# Minibinder variants against an orphan protein from Gammaproteobacteria

The target was an orphan protein from Gammaproteobacteria.

Target sequence: MKKHTIGLGCPNFDIAVYIANRPLIEPYPFLASLHSLSHDEIAHIGKHCGNGWRKVFNVYAKLLYSLDNKHFAHFQTEPTWQAYRDKTLLQTGSGTALLFSAPILKPHRNTIHIICGRTYANELQRTAQINSSWVWLNDEFAIDKNNKVIVCPYFDYRQLSNIKIEFLAQQLLVLTQTLKGSA

Starting binder: SPDEEFDRKYKRADEIIDKLFKLGGDSAKIDALEDVFENFQDKAKKGTLTAEDLEKVRNALKDLEDMLKEAQQ

Structures and outcomes alike were computed: a prediction, not an experiment, decided how each variant fared.

## Leucine in place of Asp31, threonine in place of Asp35

On the binder's second helix, Asp31 formed a salt bridge with target Arg54 and lay against Trp81, while Asp35 paired with target Lys62. With leucine at 31 and threonine at 35, the variant scored far below the starting design, which remained the template.

The binder could not be placed reliably on the target. Removing acids that faced basic residues was the likely cause, though the cost of each swap could not be separated.

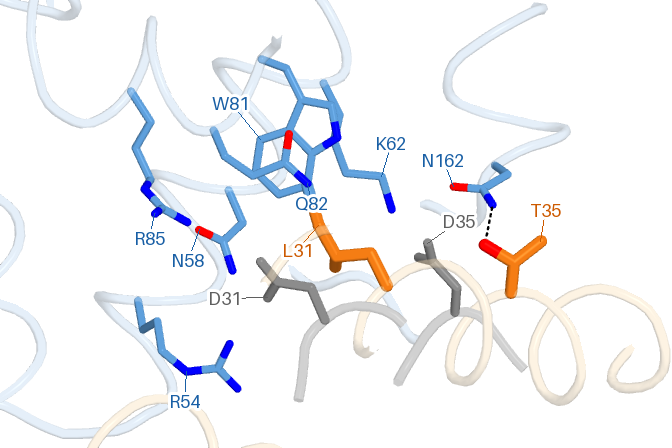
Leucine and threonine in place of Asp31 and Asp35, with old side chains gray, new ones orange and target residues, including Arg54, Lys62 and Trp81, blue. Only one of the repeated predictions is pictured each time, with dashes for its possible hydrogen bonds; a bond that most other predictions lack is treated as absent in the text.

## Tyrosine in place of Asp31, serine in place of Glu34

Binder Glu34 shared target Arg54 with Asp31 and also rested against target Tyr157. Tyrosine at 31 together with serine at 34 was expected to reduce affinity, and neither was kept.

Again the modelled complex was too uncertain to show contacts. The pair of swaps probably left Arg54 without an acidic partner.

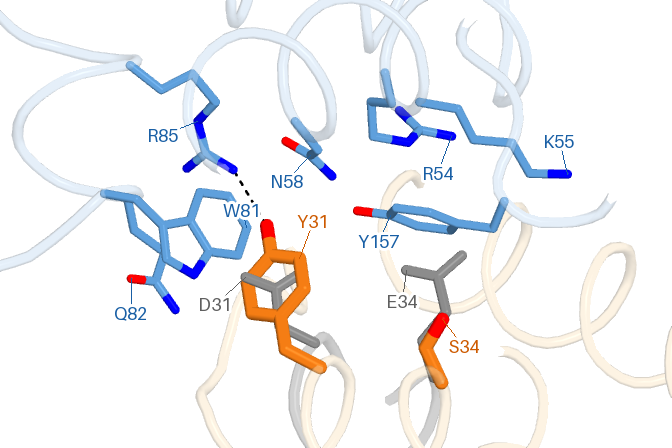
Tyrosine and serine in place of Asp31 and Glu34, with target Arg54, Trp81 and Tyr157.

## Asparagine in place of Glu38

Glu38, on the binder's second helix, made a salt bridge to target Lys62 and packed against Tyr157. The asparagine variant scored above the template and replaced it.

Asn38 kept the packing but gave up the salt bridge, so the contacts alone did not explain the gain. With binder Asp35 already paired to Lys62, another acid may have been unnecessary, and a short neutral amide may have sat more comfortably beside the aromatic ring.

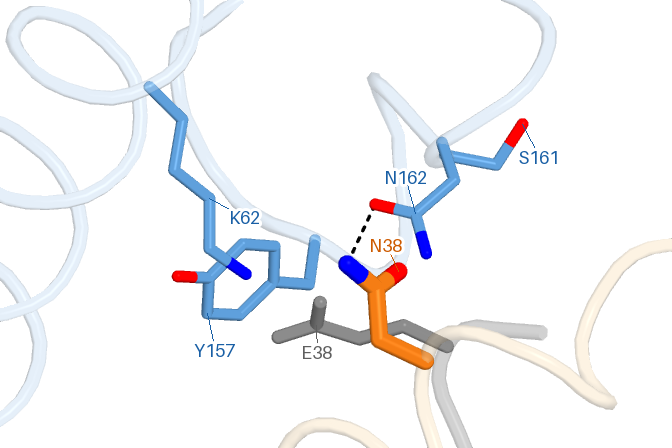
Asparagine in place of Glu38, with target Lys62 and Tyr157.

## Alanine in place of Ser27, leucine in place of Phe40

In the second helix, binder Ser27 only grazed target Arg85, and binder Phe40 had no consistent contact with the target. Alanine and leucine at these respective positions scored about level with the template, which was retained.

Neither new residue engaged the target steadily, suggesting that both positions lay outside the working interface.

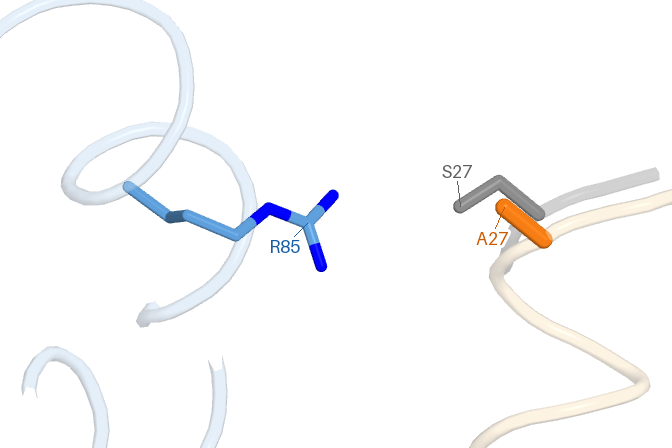
Alanine in place of Ser27, with target Arg85.

## Leucine in place of Asp14

On the binder's first helix, Asp14 hydrogen-bonded to target Asn51 and formed a salt bridge with Lys55. Leucine here was expected to reduce affinity and was set aside.

Leu14 merely brushed target Lys55 and Arg158. Binder Asp18 also lost its hold on Asn51, although binder Gln41 gained a hydrogen bond to the backbone of target Tyr157. A hydrocarbon side chain presumably could not replace an acid in this polar patch.

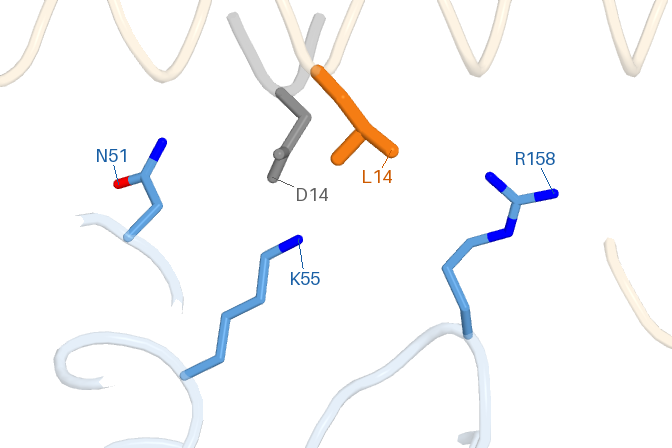
Leucine in place of Asp14, with target Asn51, Lys55 and Arg158.

## Aspartate in place of Lys22

Lys22, on the binder's first helix, made only glancing contact with target Lys47. The aspartate variant scored below the template, so lysine stayed.

Opposite charges might have attracted, but Asp22 touched Lys47 just as lightly and formed no salt bridge. The contacts left the loss unexplained.

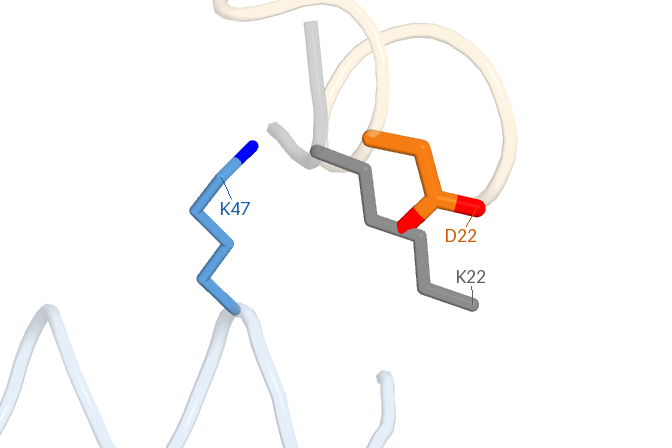
Aspartate in place of Lys22, with target Lys47.

## Asparagine in place of Asp42

Binder Asp42, on the second helix, hydrogen-bonded to target Ser161 and lay against Ile163. The swap to asparagine was expected to reduce affinity and was not carried forward.

Asn42 only skimmed target Ser161, Ile163 and Lys164. Because the amide is nearly the same size as the acid, the result pointed to the carboxylate, a stronger hydrogen-bond acceptor that may also have benefited from the nearby lysine's charge.

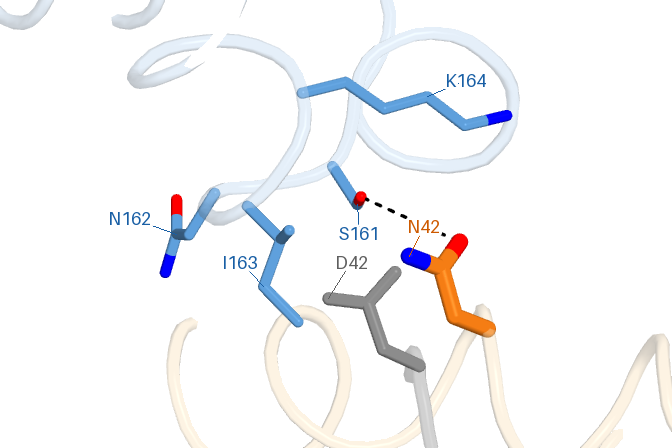
Asparagine in place of Asp42, with target Ser161, Ile163 and Lys164.

## Valine in place of Gln41

In the template, Gln41 on the binder's second helix made only faint contact with target Tyr157 and Arg158. Valine was expected to enhance affinity, and it joined Asn38 in the template.

Val41 packed against target Arg158 and Ser161. A compact nonpolar side chain may have fitted this loop more snugly than a long, flexible amide.

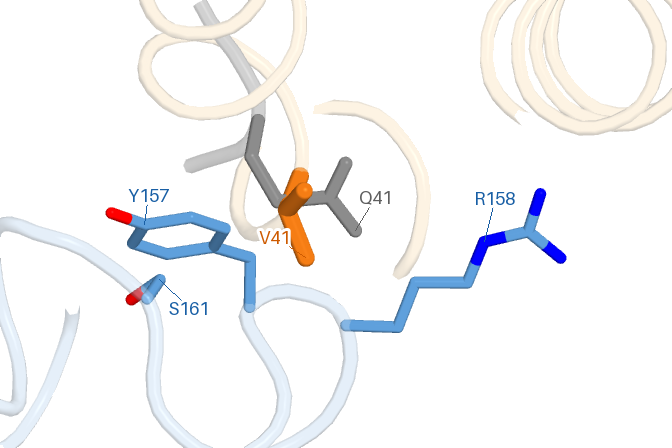
Valine in place of Gln41, with target Tyr157, Arg158 and Ser161.

## Glutamate in place of both Asp31 and Asp35

In this template, binder Asp31 formed salt bridges with target Arg54 and Arg85, hydrogen-bonded to Asn58 and Gln82, and touched Trp81. Binder Asp35 paired with target Lys62 and hydrogen-bonded to Asn162. With glutamate at both positions, the variant scored far above the template and took its place.

Glu31 kept the links to Arg54, Arg85 and Asn58 but not those to Gln82 and Trp81, and Glu35 kept the same partners. On the first helix, Asp14 gained a backbone hydrogen bond with target Asn51, while packing was lost between binder Asp18 and Asn51, and between binder Phe21 and target Ala43 and Gly46. These changes did not obviously explain so large a gain. The longer acids perhaps reached their partners with less strain, but neither swap was tested alone.

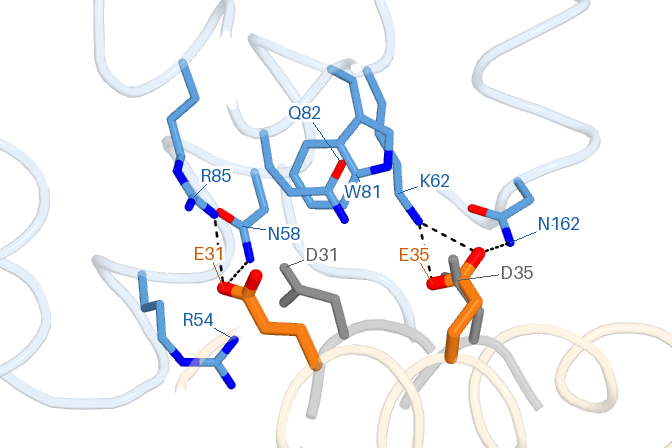
Glutamates in place of Asp31 and Asp35, with target Arg54, Asn58, Lys62, Arg85 and Asn162.

## Valine in place of Asp42

Binder Asp42 still bonded to target Ser161 and rested on Ile163. The valine variant scored below the template and was dropped.

Val42 preserved the packing on Ile163, but its side chain could not hydrogen-bond to Ser161. That loss apparently outweighed a hydrogen bond gained between binder Asp14 and target Asn51.

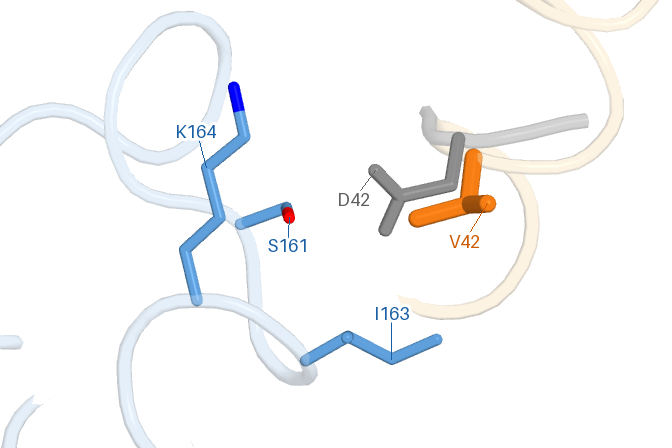
Valine in place of Asp42, with target Ser161, Ile163 and Lys164.

## Glutamate in place of Asp18

By now Asp18, on the binder's first helix, scarcely reached target Gly50 and Asn51. Glutamate was expected to leave affinity about unchanged, and the template kept aspartate.

The longer Glu18 settled against Asn51, but this contact seemed to add little.

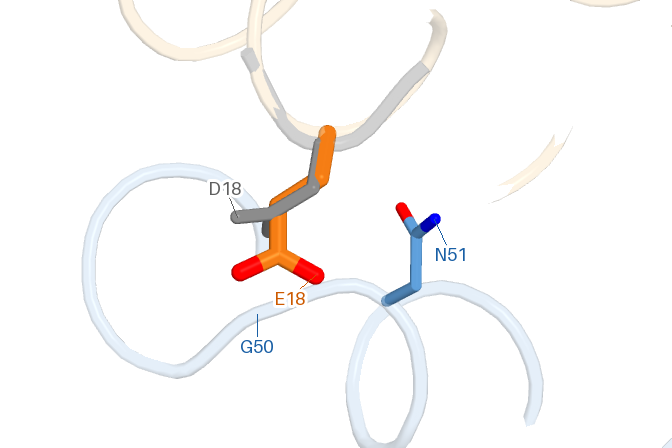
Glutamate in place of Asp18, with target Gly50 and Asn51.

## Glutamate in place of Asp42

This swap lengthened the binder acid that met target Ser161 and Ile163. The variant scored roughly on a par with the template and was not adopted.

Glu42 hydrogen-bonded to Ser161 and packed against both residues, while binder Asp14 gained a hydrogen bond and packing with target Asn51. At position 42, the carboxylate appeared to matter more than side-chain length.

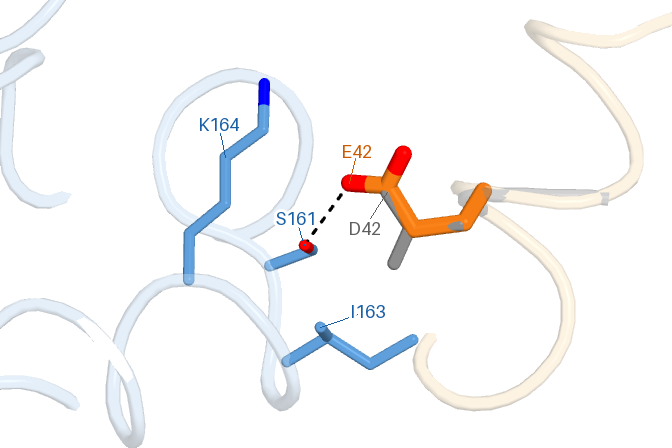
Glutamate in place of Asp42, with target Ser161, Ile163 and Lys164.

## Phenylalanine in place of both Tyr10 and Asp42

Tyr10, on the binder's first helix, lay against target Arg158, and binder Asp42 engaged target Ser161 and Ile163. With phenylalanine at both positions, the variant scored far below the template, which stood unchanged.

Phe10 still packed against Arg158 and Phe42 against Ile163, but the Ser161 hydrogen bond was gone. Binder Asp7 also lost its salt bridge to Arg158, and binder Glu31 its links to target Arg54 and Asn58. A bulky ring at 42 may have shifted the binder, although removing the Tyr10 hydroxyl could also have contributed.

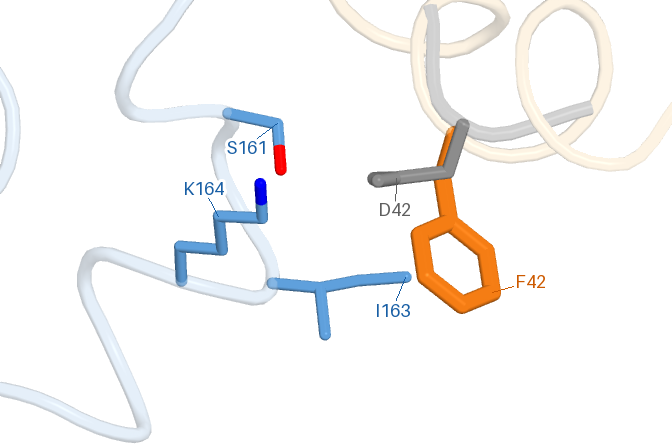
Phenylalanine in place of Asp42, with target Ser161, Ile163 and Lys164.

## Glycine in place of Asp7, lysine in place of Asp14

On the binder's first helix, Asp7 paired with target Arg158, while Asp14 paired with target Lys55 and made a backbone hydrogen bond with Asn51. Glycine at 7 with lysine at 14 was expected to reduce affinity sharply, and both were discarded.

No dependable binding arrangement emerged. Lysine probably repelled Lys55, and glycine removed an acid and may have loosened the helix, but their separate effects were unknown.

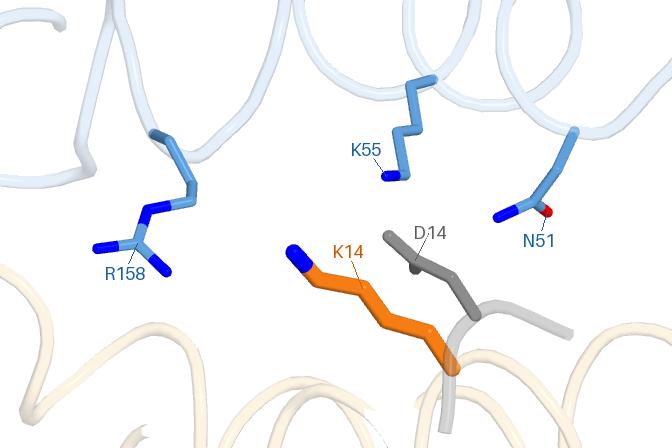
Lysine in place of Asp14, with target Asn51, Lys55 and Arg158.

## Aspartate in place of Glu34

Glu34, on the binder's second helix, formed a salt bridge with target Arg54. The aspartate variant scored below the template, so glutamate remained.

Asp34 had no stable target contact, and binder Glu31 and Glu35 lost their hydrogen bonds to target Asn58 and Asn162, respectively. Binder Asp14 changed how it bonded to target Asn51, and binder Asp42 gained a hydrogen bond to the backbone of target Ile163. The shorter acid most likely could not reach Arg54.

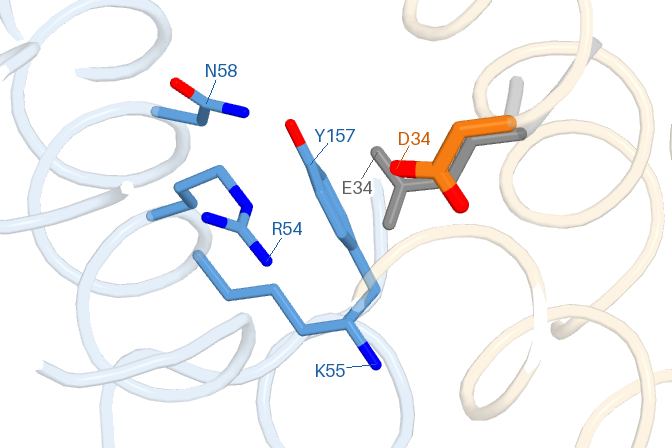
Aspartate in place of Glu34, with target Arg54, Asn58 and Tyr157.

## The resulting design and what the predictions favored

The best design carried glutamate in place of Asp31 and Asp35, asparagine in place of Glu38 and valine in place of Gln41. It scored far above the start, with a confidently predicted interface.

Final binder: SPDEEFDRKYKRADEIIDKLFKLGGDSAKIEALEEVFNNFVDKAKKGTLTAEDLEKVRNALKDLEDMLKEAQQ

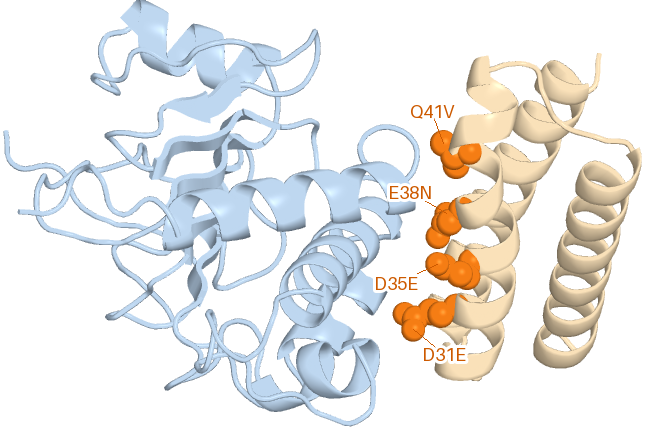
The whole final complex, with the target pale blue, the binder pale orange and side chains that differ from the start as orange spheres.

The predictions favored acids of the right length facing the target's basic residues. On the binder's second helix, that meant glutamates at 31 and 34 for target Arg54, with Glu31 also reaching Arg85, and glutamate at 35 for target Lys62. On the first helix, Asp14 served target Lys55 and Asn51. Binder Asp7 and Tyr10 met target Arg158, and binder Phe21 lay against Arg54, though none of these three was varied alone.

Along the target's stretch from Tyr157 to Ile163, the predictions preferred compact neutral residues at binder positions 38 and 41, namely asparagine and valine, and either acid at 42 to hydrogen-bond to target Ser161. They disfavored neutral residues at 42, leucine at 14, aspartate at 22 or 34, and paired swaps that stripped the acids from 7 and 14, 31 and 34, or 31 and 35.